The target was the flagellar biosynthesis protein FlgE from Gammaproteobacteria.

Target sequence: MAGISLTQIGSSGIQSGLEQAQRAAQDIARVGAGDADQQNSSLNSLVESSVDLLQAKNQVQASAQVVNAGDEMLGTIIDTIA

Starting minibinder: MSEDEKELERLLKALAKGGPSDSNIRALLRFAIRLMPDIAAAFAKGHANHRPSGNQRATLRRIRSIADRAERA

Here is the predicted structure of the unmutated complex.
Amino acid sequence: MAGISLTQIGSSGIQSGLEQAQRAAQDIARVGAGDADQQNSSLNSLVESSVDLLQAKNQVQASAQVVNAGDEMLGTIIDTIA
Amino acid sequence: MSEDEKELERLLKALAKGGPSDSNIRALLRFAIRLMPDIAAAFAKGHANHRPSGNQRATLRRIRSIADRAERA
């Protein structure tokens, strides 16, 4: 396992988490704008989007740790080779 | 259990008890909007030694813009 692979995996996870957050934020903005033609649908969307946004936060946080672990491995490998 | 997970659970319980009142919906909305700076902070931690891609920066800007619009609505 190489630090470059962890960095790539972590960066991919950050991108995925950001995309999930953007979709959830759009749904939240729709509810905030008062688009309430179907009250149950707006409620379900808000609940789902709030859960999704919290999951996105957790995913970006965890992925950032994976990037940092990859950076530490690359630094260690470079020092060892030298 | 994180403080955010505890708060979300509390808000969902209030929603189940009182239904989709304006107060419950607004409280959940404020919670969700508050998470967006936390995502930005986590993003910044992941880029302490890397420059973020243009796509990643653009997505984060859109999230912030959406949050600003939702807060003002």

All structures and outcomes here were computed predictions, and none was confirmed by experiment.

The first variant introduced alanine 32 to glycine and threonine 59 to isoleucine, and what came out was an improvement in predicted binding. In binder helix 2, Ala32 had rested against target Ile28, whereas glycine only grazed Ile28 and Leu53. In helix 3, Thr59 had touched target Leu18, and the larger, nonpolar isoleucine reached Gln22 as well. Binder Gln56 switched its hydrogen bonding from target Ser11 to Gln15, while binder Arg62 lost its hydrogen bond to Gln22. Better burial around Leu18 may have helped, but neither change was tested alone. Both were carried forward in the new incumbent, the best design so far.

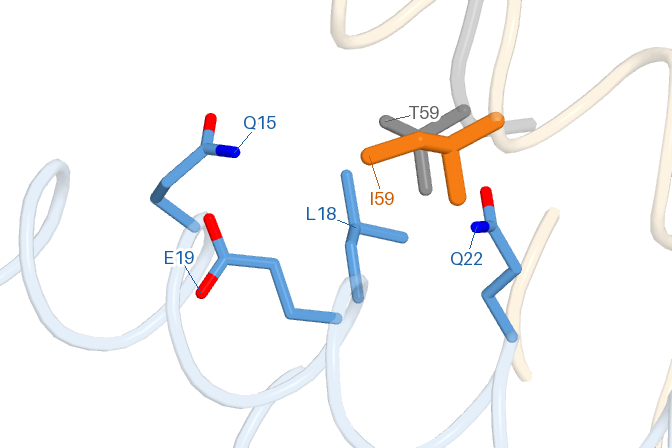
Threonine 59 to isoleucine near target Gln15, Leu18, Glu19 and Gln22, with the old side chain gray, the new one orange and target residues blue. In every panel, a dashed line is a polar contact in that particular model; only those that persist from model to model count as bonds in the text.

The binder bearing leucine 35 to tyrosine was predicted to engage the target less tightly than the incumbent. From helix 2, Leu35 had nestled against target Leu53 and Leu54. Tyrosine kept Leu54 but traded Leu53 for Lys57, and binder Asp38 lost its salt bridge to that lysine. The site probably suited leucine's shape better than a bulky ring with a polar tip.

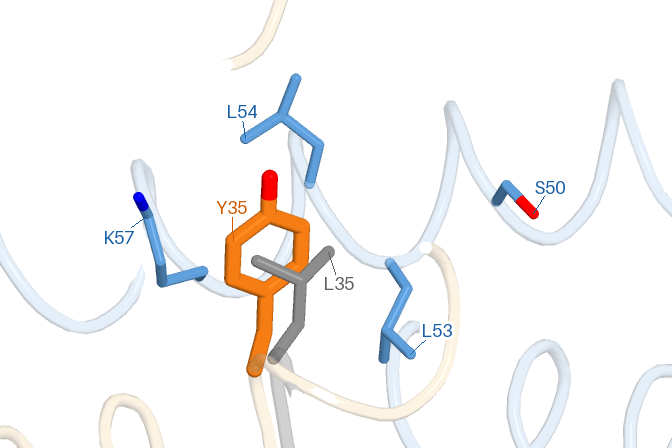
Leucine 35 to tyrosine beside target Ser50, Leu53, Leu54 and Lys57.

If alanine 73 was changed to glutamine, the binder was expected to bind better. This last residue of the chain had made no consistent contact as alanine, while glutamine brushed target Gly32 and Ala33. A longer polar side chain may have suited this exposed edge, although so light a touch explained little. The change was kept in the incumbent.

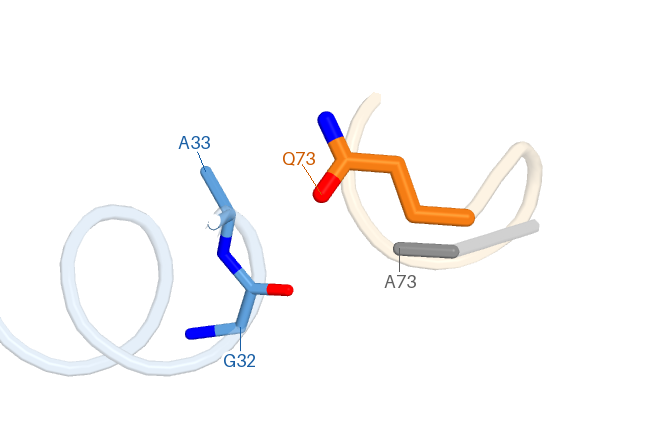
Alanine 73 to glutamine beside target Gly32 and Ala33.

Frankly, the variant with proline 20 to alanine and asparagine 49 to lysine looked like a step backward in the prediction. Both positions lay in binder loops. Pro20 had leaned on target Leu43, and alanine kept that contact and added Gln39. Asn49 had only skimmed target Asp71, whereas lysine settled against it. These added contacts did not explain the loss. Removing the rigid proline may have loosened its loop, but the pair could not show which change was responsible.

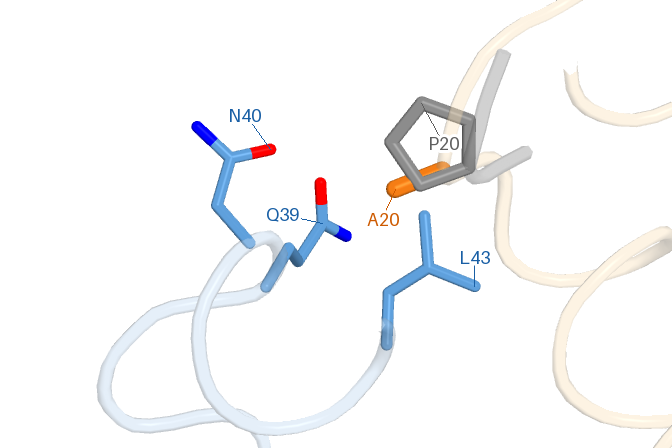
Proline 20 to alanine near target Gln39, Asn40 and Leu43.

The bottom line on arginine 34 to lysine with alanine 42 to threonine, both in helix 2, was much poorer predicted binding. Position 34 made no lasting target contact with either side chain, and position 42 met target Val60 and Gln61 before and after. Farther away, binder Gln56 lost its hydrogen bond to target Gln15, and binder Ile66 left target Ala29. This hinted at a shift of helix 3, without singling out either change.

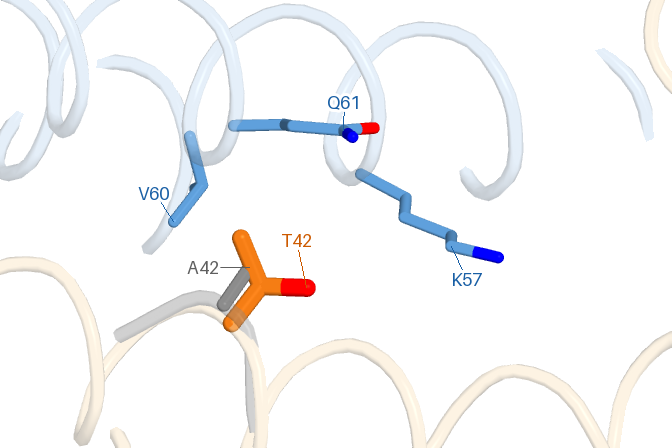
Alanine 42 to threonine, one change of the pair, near target Lys57, Val60 and Gln61.

On its own, the alanine 42 to threonine change hurt predicted binding. Threonine retained alanine's contacts with target Val60 and Gln61, but binder Met36 parted from target Leu53 and binder Ile39 from target Ala21, despite gains elsewhere. A larger side chain may have wedged the helices apart. The decline was milder than with Lys34 present, suggesting that the lysine had added to the damage.

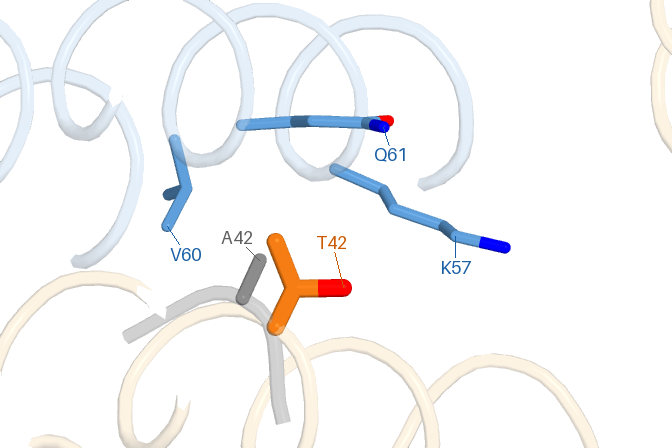
Alanine 42 to threonine beside target Lys57, Val60 and Gln61.

Introducing alanine 42 to methionine gave a decline in computed binding. Methionine also lay against target Val60 and Gln61, while binder Ile39, Leu60 and Ile66 lost touch with target Ala21, Leu18 and Ala29, respectively. Since a branched polar residue and a flexible nonpolar one both fared worse than alanine, size was the likely constraint.

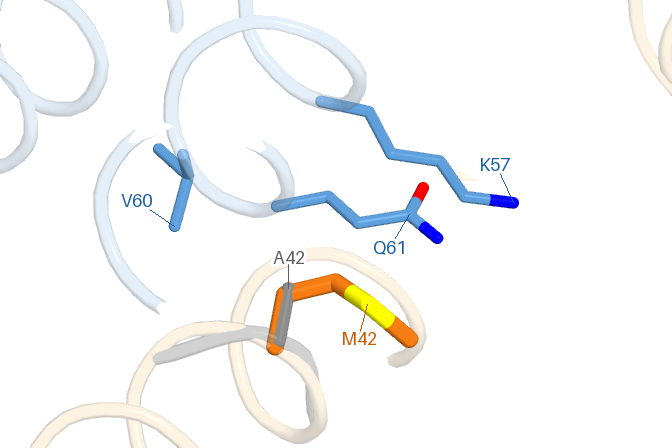
Alanine 42 to methionine beside target Lys57, Val60 and Gln61.

The binder carrying leucine 28 to aspartate was modelled as engaging the target far less tightly than the incumbent. Leu28, in helix 2, had covered target Leu46, Val47 and Ser50. With aspartate, the binder could not be placed reliably, so its new contacts were unknown. Burying a carboxylate against nonpolar side chains strips away its water without supplying a partner, which plausibly explained the result.

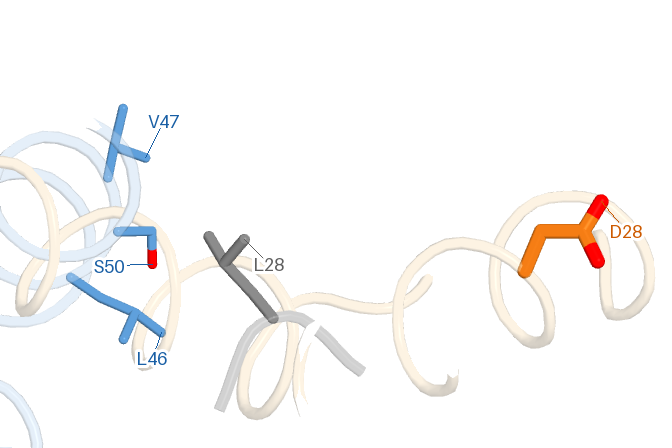
Leucine 28 to aspartate, superimposed on the earlier design's pose, with target Leu46, Val47 and Ser50.

If proline 20 to alanine was combined with alanine 42 to threonine, the binder was predicted to bind far worse. Ala20 scarcely reached target Leu43, where proline had rested, and Thr42 still met target Val60 and Gln61. Binder Gln56 and Ile66 again lost their respective links to target Gln15 and Ala29. The drop exceeded that of Thr42 alone, suggesting that the proline mattered, at least in this background.

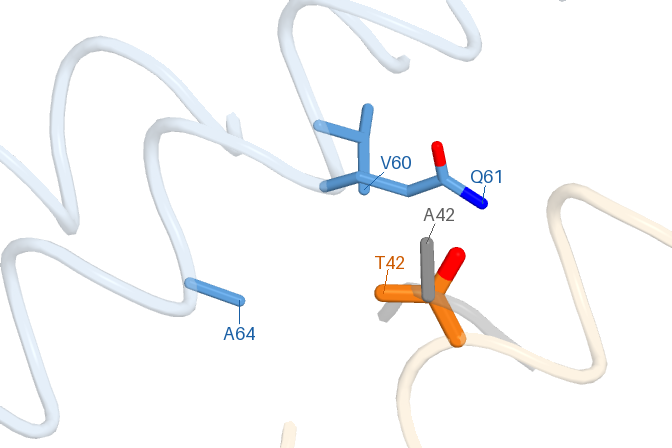
Alanine 42 to threonine, from the paired variant, near target Val60, Gln61 and Ala64.

The leucine 35 to alanine variant honestly looked like a large step backward in predicted binding. Leucine had bridged target Leu53 and Leu54, and with alanine no dependable bound arrangement emerged. A methyl group was probably too short to cover that nonpolar patch. Taken with the tyrosine result, this pointed to a need for a medium-sized aliphatic side chain.

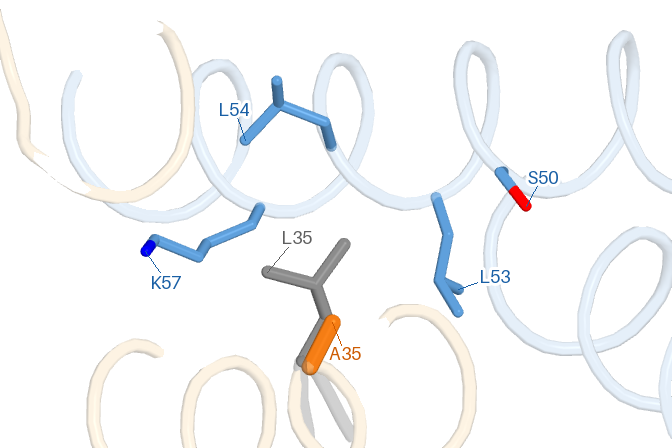
Leucine 35 to alanine beside target Ser50, Leu53, Leu54 and Lys57.

The verdict on isoleucine 39 to arginine with leucine 60 to glutamate was much poorer computed binding. Ile39 in helix 2 had sat among target Ala21, Leu53 and Lys57, and Leu60 in helix 3 had touched target Leu18. The variant's position on the target was left uncertain. Both changes put charge into largely nonpolar surroundings, and arginine may also have been repelled by Lys57, but their effects could not be separated.

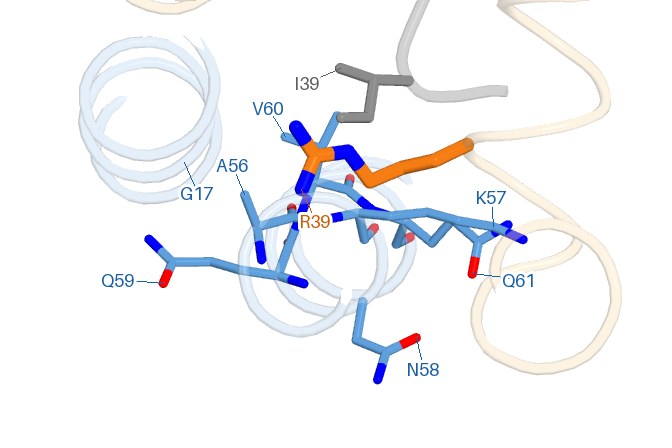
Isoleucine 39 to arginine, overlaid on the earlier design's pose, with target residues including Gly17, Ala56, Lys57 and Val60.

The isoleucine 63 to glutamine change badly hurt predicted binding. Ile63 had pressed from helix 3 against target Ala21 and Gln22, while the variant yielded no trustworthy complex to inspect. Even an uncharged amide needs hydrogen-bond partners when buried, and this spot may have offered none in a suitable position.

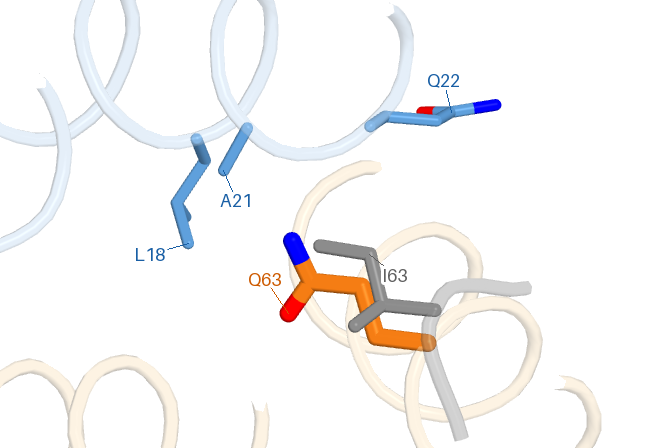
Isoleucine 63 to glutamine near target Leu18, Ala21 and Gln22.

Introducing leucine 15 to glutamate in helix 1 brought a decline in modelled binding. Glutamate still touched target Leu43, as leucine had, but binder Leu28 lost target Val47 and Ser50, and binder Asp4 lost target Leu54. A charge beside the nonpolar Leu43 may have disturbed the neighbouring packing even though the direct contact survived.

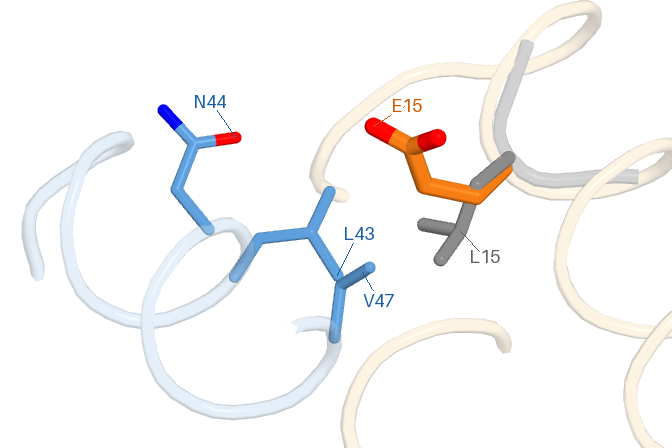
Leucine 15 to glutamate beside target Leu43, Asn44 and Val47.

The binder bearing leucine 15 to lysine was expected to hold the target less tightly than the incumbent. Lysine kept target Leu43 and reached Val47 too, yet binder Leu28 again came away from Val47 and Ser50, and binder Leu29 from target Val31. With both signs of charge disfavored, the position apparently preferred a nonpolar side chain.

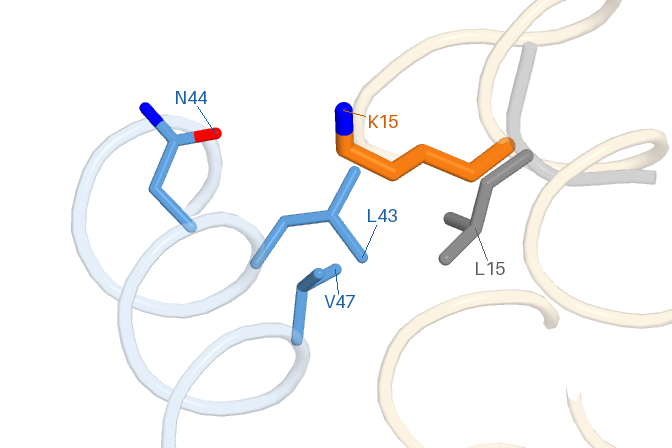
Leucine 15 to lysine beside target Leu43, Asn44 and Val47.

When leucine 29 to methionine and phenylalanine 31 to valine were made together in helix 2, the binder was predicted to bind much worse. Methionine preserved leucine's contacts with target Gly32 and Leu46 but lost target Val31. Binder Phe31 had lightly touched target Ser50 and Leu54, which the shorter valine no longer reliably reached. Binder Ile39 and Leu60 also left target Ala21 and Leu18, respectively. Thinner nonpolar packing was a plausible cause, though neither change was isolated.

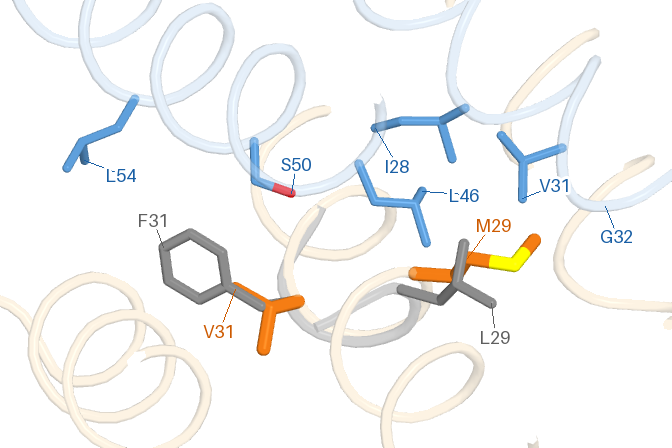
Leucine 29 to methionine and phenylalanine 31 to valine, with target Ile28, Val31, Gly32, Leu46, Ser50 and Leu54.

Put plainly, the methionine 36 to aspartate variant looked like a major setback in the prediction. From the middle of helix 2, Met36 had spanned target Ala25, Ile28 and Leu53. With aspartate, no convincing binding mode was found. The short, charged side chain probably could neither fill that space nor tolerate burial there.

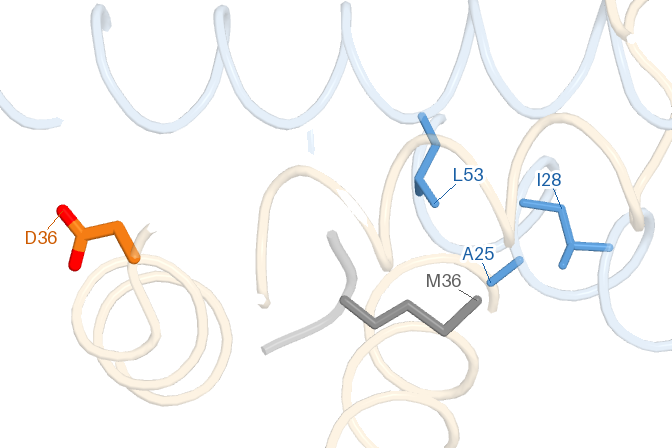
Methionine 36 to aspartate, placed on the earlier design's pose, with target Ala25, Ile28 and Leu53.

The best design overall carried alanine 32 to glycine, threonine 59 to isoleucine and alanine 73 to glutamine, and its predicted binding was far better than that of the starting design.

Final sequence: MSEDEKELERLLKALAKGGPSDSNIRALLRFGIRLMPDIAAAFAKGHANHRPSGNQRAILRRIRSIADRAERQ

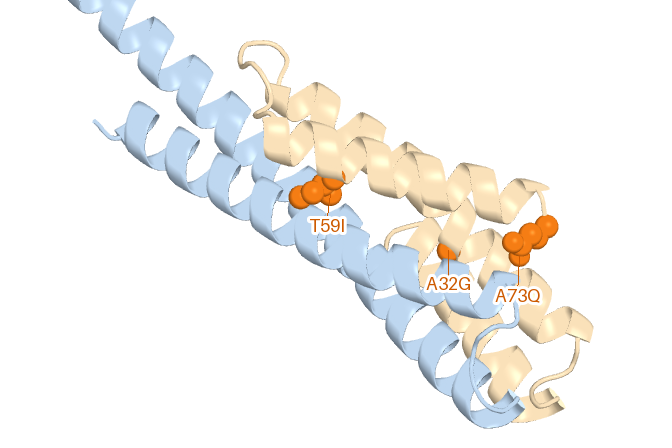
The whole final complex, with the target pale blue, the binder pale orange and the side chains that differ from the start as orange spheres.

Against FlgE, the predictions favored a continuous nonpolar face laid along the target's helices. Binder helix 2 carried its center, with Leu28 on target Leu46 and Val47, Leu35 on Leu53 and Leu54, Met36 on Ala25, Ile28 and Leu53, and Ile39 on Ala21 and Leu53. Binder Leu15 extended that face to target Leu43, while binder Ile59, Leu60 and Ile63 covered the region of target Leu18, Ala21 and Gln22. Support for binder Pro20, Leu29, Phe31, Gly32, Arg34, Ile39, Ile59 and Leu60 came only from paired changes and was less certain.

Polar contacts bordered this face in the final model. Binder Asp4 and Asp38 formed salt bridges with target Lys57, and hydrogen bonds joined binder Glu5 to target Asn58, binder His50 to target Asp71, and binder Asn55 and Gln56 to target Gln15. The predictions favored keeping that border, along with glutamine at binder position 73, a leucine-sized residue at 35 and a small alanine at 42. They disfavored charge at 15, 28 and 36, a polar amide at 63, and extra bulk at 35 or 42.